# Side-chain changes in a minibinder against a HicA family toxin

Target, a type II toxin-antitoxin system HicA family toxin from Leuconostoc mesenteroides (possibly one domain of it): MSKFEKKVAKMRNNPQGWGIDDLRPVFERYGFVEGPANPGSHVSFSHPKLEKINTIPVHKPIKPVYVKQLIDQIDYLEENKLCVI

Starting 94-residue minibinder: SLNIYLYFVKKGGKLTLIANIYERTDDGWELIGKIEEDLSPNLTLEEMKEIAKRIAKEALKELNAEKANVFLVPIEIEGDKIKTYKLEEFEVLQ

Structure prediction before any mutation:
Amino acid sequence: MSKFEKKVAKMRNNPQGWGIDDLRPVFERYGFVEGPANPGSHVSFSHPKLEKINTIPVHKPIKPVYVKQLIDQIDYLEENKLCVI
Amino acid sequence: SLNIYLYFVKKGGKLTLIANIYERTDDGWELIGKIEEDLSPNLTLEEMKEIAKRIAKEALKELNAEKANVFLVPIEIEGDKIKTYKLEEFEVLQ
Repeated sequence: MSKFEKKVAKMRNNPQGWGIDDLRPVFERYGFVEGPANPGSHVSFSHPKLEKINTIPVHKPIKPVYVKQLIDQIDYLEENKLCVI
Repeated sequence: SLNIYLYFVKKGGKLTLIANIYERTDDGWELIGKIEEDLSPNLTLEEMKEIAKRIAKEALKELNAEKANVFLVPIEIEGDKIKTYKLEEFEVLQ
């Protein structure tokens, strides 16, 4: 349906081979906040309704565990109607 | 020290503050406090920073900590659209 929903579906089906620039717009679409700014090795994404802060090594490709973690968080947010705070 | 994420969420003419307060542990950052407050809907960034400083100082005192790193984020929600503004980062000392 949406560009982002299609991308999430692709990531769910195959969590390998994604870069941080693939994940960032998905994080942003679902209300995650990037930062603080960290030069170099890691990026952080937080969400007002989630306890866990995602700290993701930006070295490409992103390890599948971080992609799966984002997908699980999106599923939680959607199931509980928290995607739009 | 503490890490405090302060989200100022404007939705439907209402402004809600959500504060998530984290403490450093051996395994990273642990959420140890959460605040949710309704605020006046038309705050400036400067006013948001002053509220954030007040909350950070209160948290430092309550938790007997000396320093907080504050991450302040204004968020606007219109229908199903979310706009997040640039995260502001600053330090607060007890």

The site lay mainly on three target loop segments, Gly31 to Pro36, Ser46 to Ile53 and Cys83 to Ile85, which the binder met chiefly with its strands. All structures and binding effects described here were computed, and none was measured. Each trial changed two binder residues in the parent, the best design up to that point.

## The target's Ser46 to Ile53 loop

Trial 1 changed Glu36 to Asp and Glu89 to Ile. Glu36 formed a salt bridge with target Lys49, and Glu89 grazed target Pro36. Predicted binding was diminished. Asp36 kept the bridge and Ile89 packed against Pro36, so the contacts did not explain the loss.

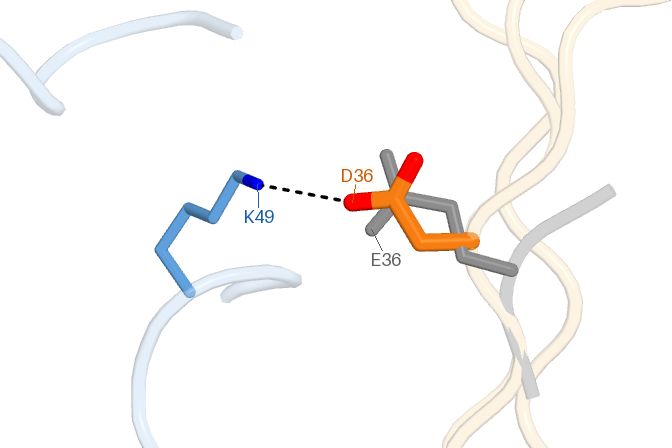
Binder Glu36 to Asp beside target Lys49, with the old side chain gray, the new one orange and the target blue. Dashes in these pictures mark polar contacts in a single prediction; the text follows the consensus of the predictions, so the two can differ.

Trial 2 changed Tyr7 to Leu and Glu89 to Ser. Tyr7, on strand 1, packed against target Val33 and Pro48 and hydrogen-bonded to Ser46, while Glu89 lay near target Pro36. The pair seemed to hurt modelled binding badly, and no reliable complex emerged. Leucine lacks both the ring and the hydroxyl, a possible cause.

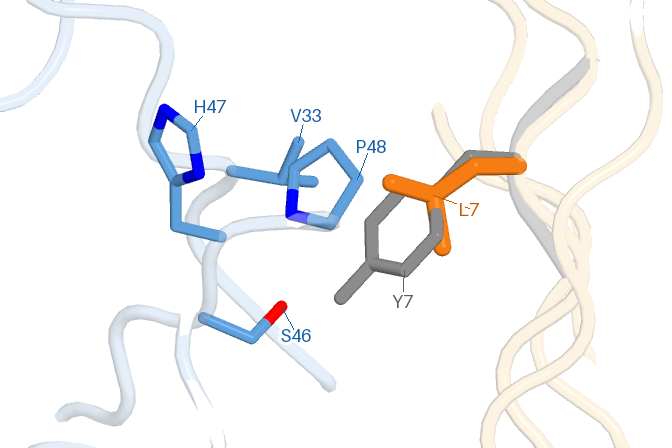
Tyr7 to Leu, overlaid on the parent's pose, with target Val33, Ser46, His47 and Pro48.

Trial 3 changed Tyr22 to Phe and Ile82 to Arg. Tyr22, on strand 2, hydrogen-bonded to the backbone of target Glu51 and packed against Ile53. Ile82 rested on target Gly31 and Val84. Against the parent, predicted binding was far inferior, and the pose was uncertain. Either losing a hydrogen-bond donor or placing a charge in a nonpolar contact could have been responsible.

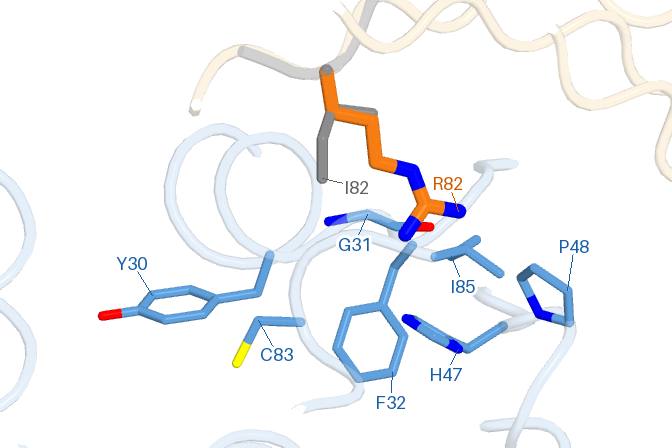
Ile82 to Arg, overlaid on the parent's pose, with target residues including Gly31, Phe32 and Ile85.

Trial 4 changed Tyr22 to Trp and Leu31 to Tyr, both of which contacted target Glu51. The pair was predicted to weaken binding greatly, and the binder could not be placed reliably. Enlarging both side chains may have crowded this part of the loop.

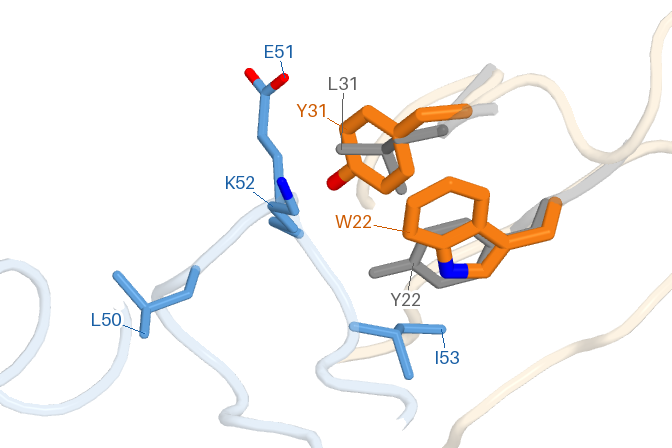
Tyr22 to Trp and Leu31 to Tyr, overlaid on the parent's pose, with target Leu50 to Ile53.

Trial 5 changed Tyr5 to Ser and Lys34 to Tyr. Tyr5 packed against target Ser46 and Ile53, and Lys34 hydrogen-bonded to the backbone of target Pro48. This was a large setback for predicted binding and left no dependable pose. Serine offers little packing surface, and a rigid tyrosine may not reach the backbone as lysine did.

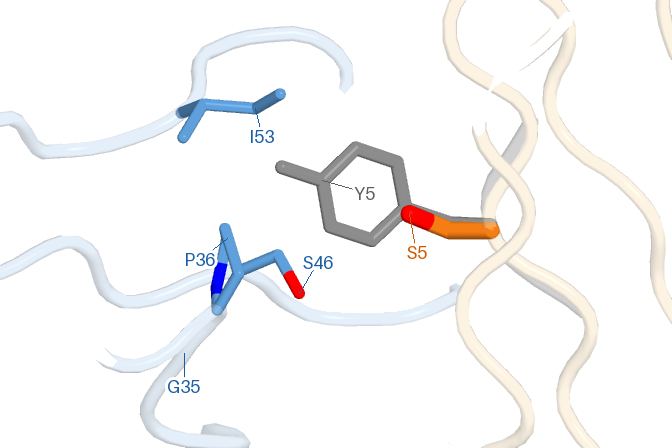
Tyr5 to Ser, overlaid on the parent's pose, with target Gly35, Pro36, Ser46 and Ile53.

## The target's C-terminal residues and neighboring loops

Trial 6 changed Leu31 to Phe and Ile77 to Val. Leu31, on strand 3, packed against target Glu51, and Ile77, on strand 4, against target Val84 and Ile85. Predicted binding was enhanced, and this variant became the parent. Phe31 stayed on Glu51, Val77 only brushed Val84, and binder Lys11 gained packing against Ile85. The ring may have covered Glu51's aliphatic portion better, though neither change was tested alone.

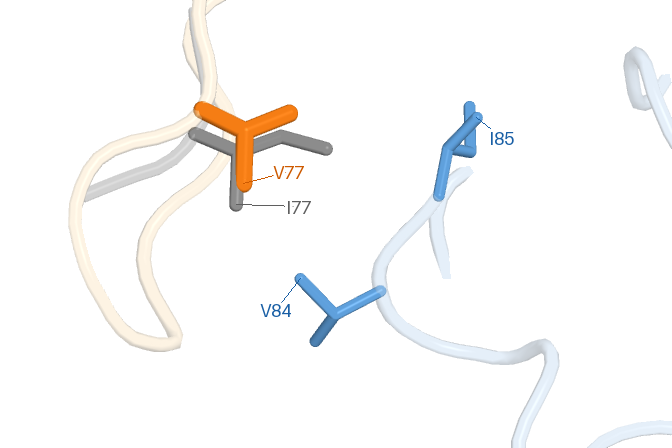
Ile77 to Val with target Val84 and Ile85.

Trial 7 changed Asn20 to Val and Val73 to Phe. Asn20 hydrogen-bonded to the backbone of target Pro48, and Val73 packed against target Val33. The changes seemed to hurt modelled binding severely, with no trustworthy pose. Valine's side chain cannot form that bond, and phenylalanine may have been too large beside Val33.

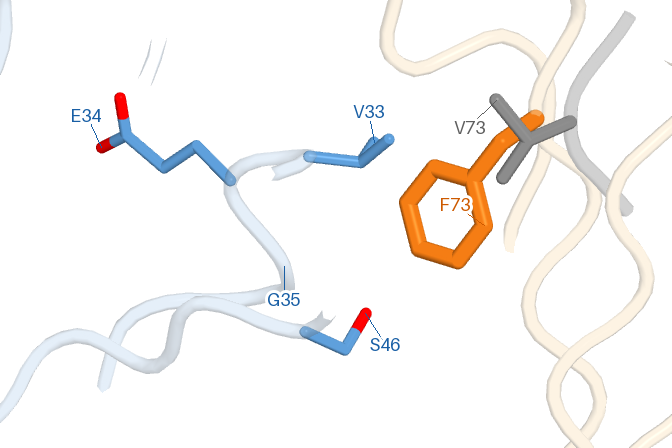
Val73 to Phe with target Val33, Glu34, Gly35 and Ser46.

Trial 8 changed Tyr7 to Phe and Thr84 to Pro. Tyr7 contacted target Val33, His47 and Pro48 and hydrogen-bonded to Ser46, while Thr84, on strand 5, packed against target Val33. Predicted binding was far inferior to the parent's, and the arrangement was unresolved. The missing hydroxyl may have mattered, but proline also tends to disrupt strands.

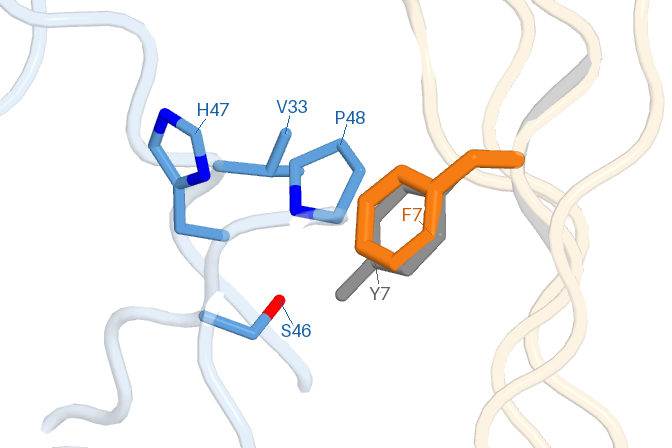
Tyr7 to Phe, overlaid on the parent's pose, with target Val33, Ser46, His47 and Pro48.

Trial 9 changed Lys11 to Val and Tyr22 to Lys. Lys11 packed against target Ile85 and hydrogen-bonded to its backbone. Tyr22 bonded to the backbone of target Glu51 and packed against Glu51 and Ile53. The pair was predicted to weaken binding sharply, and no convincing complex formed. Valine could not keep Lys11's bond, and lysine may have replaced the ring's packing poorly.

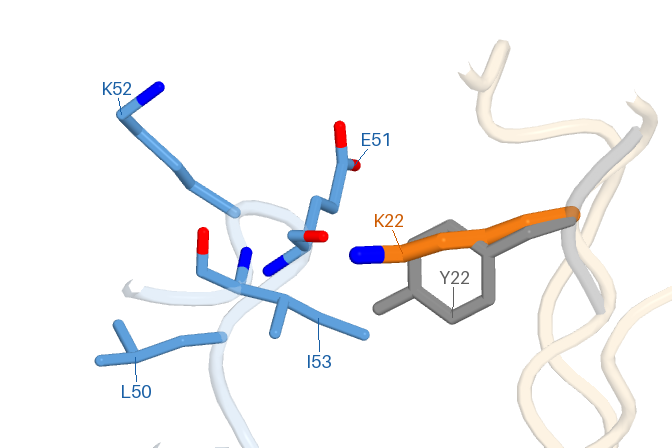
Tyr22 to Lys, overlaid on the parent's pose, with target Leu50 to Ile53.

Trial 10 changed Lys11 to His and Lys34 to Arg, residues that hydrogen-bonded to the backbones of target Ile85 and Pro48, respectively. This was an improvement for predicted binding, and both changes were carried forward. His11 made only slight contact with target Val84 and Ile85, so Lys11's bond appeared dispensable. Arg34 kept the Pro48 bond and added packing against target Lys49, which may account for the gain.

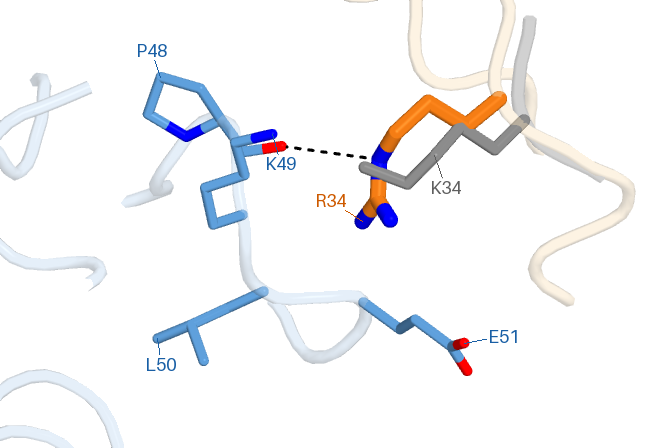
Lys34 to Arg with target Pro48 to Glu51.

## Around target Val33, Pro36 and Pro48

Trial 11 changed Ile75 to Val and Glu89 to Ile. Ile75 lightly touched target Val33 and Pro48, and Glu89 grazed target Pro36. Predicted binding was greatly diminished. Ile89 packed against Pro36, but Val75 only brushed target Ile85, and binder Leu87 lost its packing on Gly35 and Pro36. Ile89 may have competed with Leu87, although that loss was not noted in trial 1.

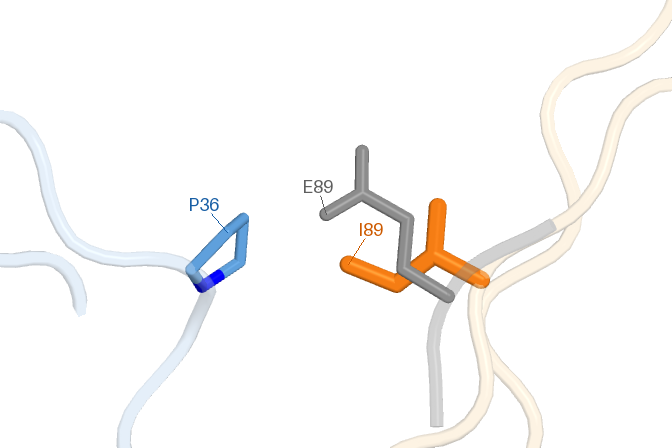
Glu89 to Ile with target Pro36.

Trial 12 changed Ile18 to Thr and Phe31 to Tyr, which packed against target Pro48 and Glu51, respectively. The pair seemed to hurt modelled binding. Both contacts persisted, while binder Ile75 gained target Ile85 and binder Leu87 lost target Gly35. Added hydroxyls may have suited these packing roles less well.

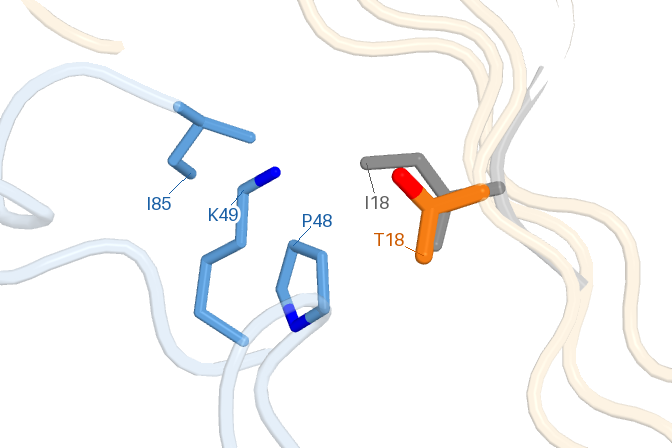
Ile18 to Thr with target Pro48, Lys49 and Ile85.

Trial 13 changed Tyr22 to Arg and Val73 to Ala. Tyr22 still held the backbone of target Glu51 and packed against Glu51 and Ile53, while Val73 lay on target Val33. Predicted binding was superior, and the variant became the parent. Arg22 hydrogen-bonded to the backbones of both Leu50 and Glu51 and still packed against Ile53, perhaps because its flat guanidinium offers more donor directions than lysine's amine. Ala73 scarcely reached Val33, but binder Ile75 now packed against Val33 and Pro48, and the backbone of binder Thr84 bonded to target Glu28. The smaller residue may have allowed a closer approach, though the two effects were not separated.

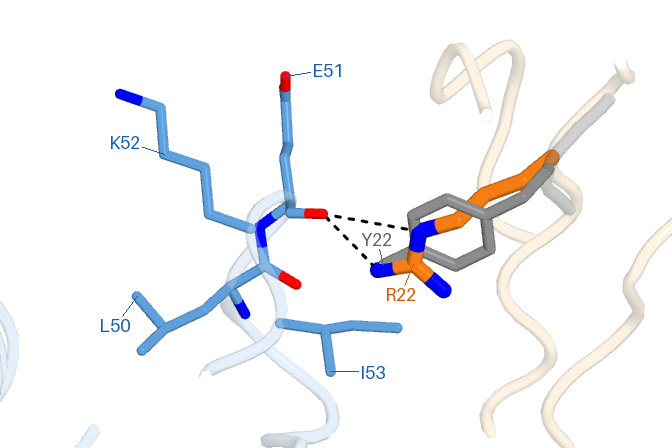
Tyr22 to Arg with target Leu50 to Ile53.

## The interface rim and backbone contacts

Trial 14 changed Asp80 to Glu and Glu89 to Asp. Asp80, in a loop, grazed target Arg29, and Glu89 now packed against target Pro36. The pair was predicted to weaken binding greatly. Glu80 had no stable contact, Asp89 hardly reached Pro36, and the pose shifted, pulling binder Tyr5 off target Ser46 and Arg34 off Lys49. Both charges were preserved, so side-chain length probably mattered.

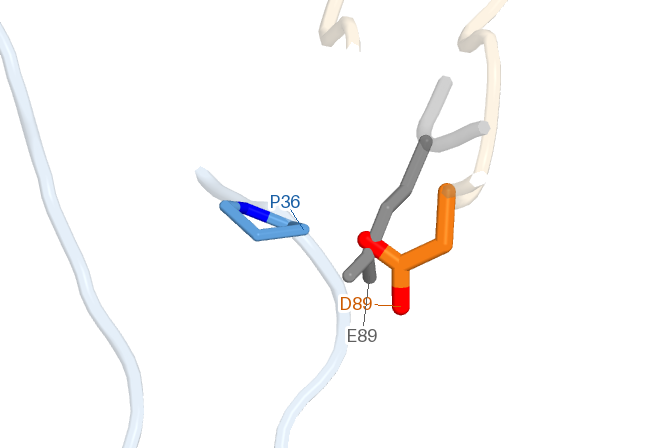
Glu89 to Asp with target Pro36.

Trial 15 changed Tyr7 to Phe and Trp29 to Tyr. Tyr7 lay on target Val33 and Pro48 and bonded to Ser46, whereas Trp29 had no stable target contact. This was a setback for predicted binding. Phe7 kept the packing and added His47 but lost the Ser46 bond, and binder Thr84, Lys86 and Leu87 lost contacts with target Glu28 or Glu34. Since Tyr29 also made no lasting contact, the missing hydroxyl was the likelier cause.

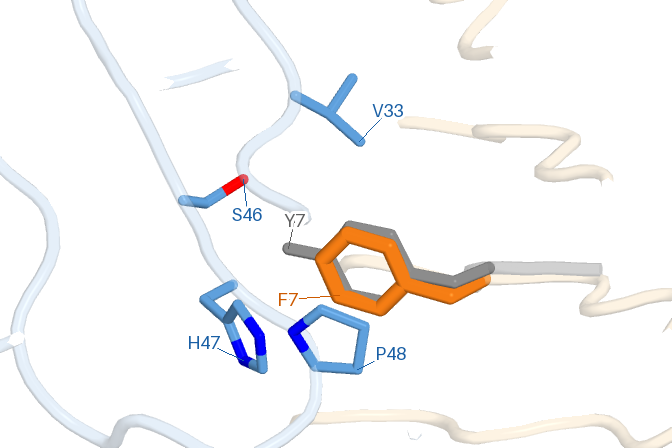
Tyr7 to Phe with target Val33, Ser46, His47 and Pro48.

Trial 16 changed Arg22 to Trp and Phe71 to Leu. Arg22 bonded to the backbones of target Leu50 and Glu51 and packed against Ile53, and Phe71 packed against target Pro36. Predicted binding was sharply diminished. Trp22 kept the Glu51 bond but not the one to Leu50, Leu71 lay on Gly35 instead, and binder Thr84 lost target Glu28. These losses apparently outweighed gains such as a salt bridge from binder Arg34 to Glu51.

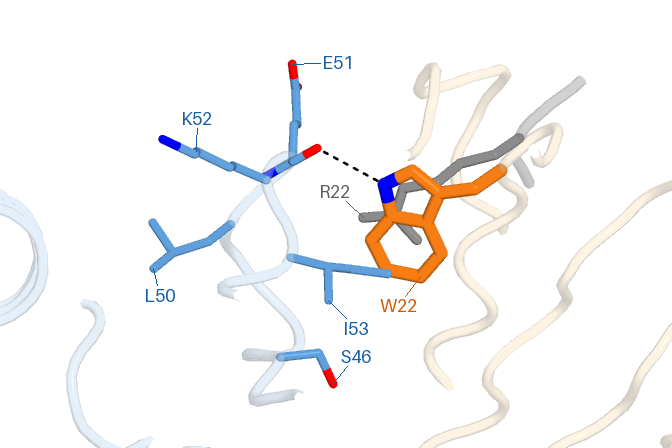
Arg22 to Trp with target Ser46 and Leu50 to Ile53.

Trial 17 changed Asn20 to Glu and Lys83 to Leu. Asn20 bonded to the backbone of target Pro48, and Lys83 lightly touched target Glu28. The changes seemed to hurt modelled binding badly, leaving the pose undetermined. Like valine in trial 7, a charged glutamate cannot donate a hydrogen bond to a backbone carbonyl, a plausible shared cause.

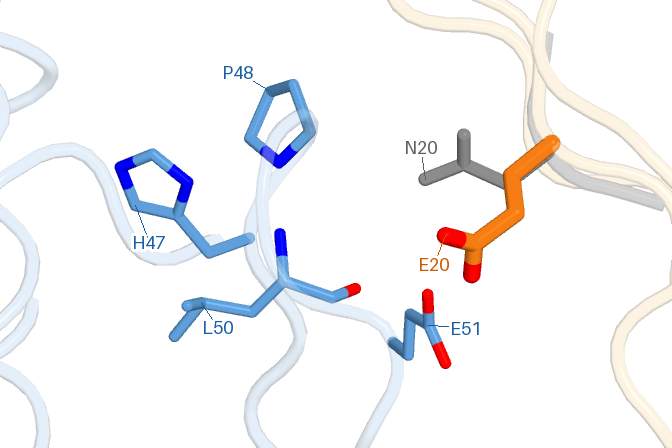
Asn20 to Glu, overlaid on the parent's pose, with target His47, Pro48, Leu50 and Glu51.

## What the target asks of a binder

The best design came from trial 13 and carried His11, Arg22, Phe31, Arg34, Ala73 and Val77. Its predicted binding was far better than the starting design's, and its interface was modelled with confidence.

Final sequence: SLNIYLYFVKHGGKLTLIANIRERTDDGWEFIGRIEEDLSPNLTLEEMKEIAKRIAKEALKELNAEKANVFLAPIEVEGDKIKTYKLEEFEVLQ

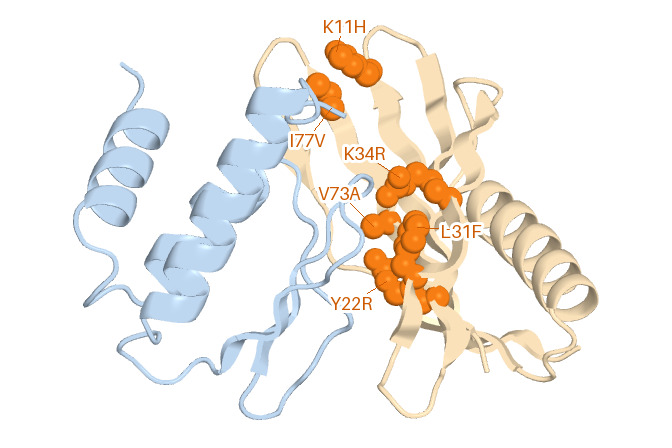
The final complex, with the target pale blue, the binder pale orange and the changed side chains as orange spheres.

Because changes came in pairs, single-position preferences remain inferences. The predictions favored hydrogen-bond donors facing the target backbone from Pro48 to Glu51, supplied by binder Asn20, Arg22 and Arg34, with Glu36 pairing with target Lys49. They favored aromatic packing by binder Tyr5 on target Ile53, Phe31 on Glu51 and Phe71 on Pro36, and a Tyr7 whose hydroxyl reaches Ser46.

Nonpolar binder Ile18 and Ile75 covered target Pro48, while Val9, Val77 and Ile82 met Ile85, Val84 and Gly31. A small residue at binder position 73 accompanied closer contact with target Val33, and binder Thr84, Lys86 and Leu87 lined the edge from target Glu28 to Pro36.

The predictions disfavored variants that replaced Tyr7, Asn20 or Glu89, put tryptophan at position 22 or tyrosine at 31, added bulk at 73, or placed arginine at 82 or proline at 84.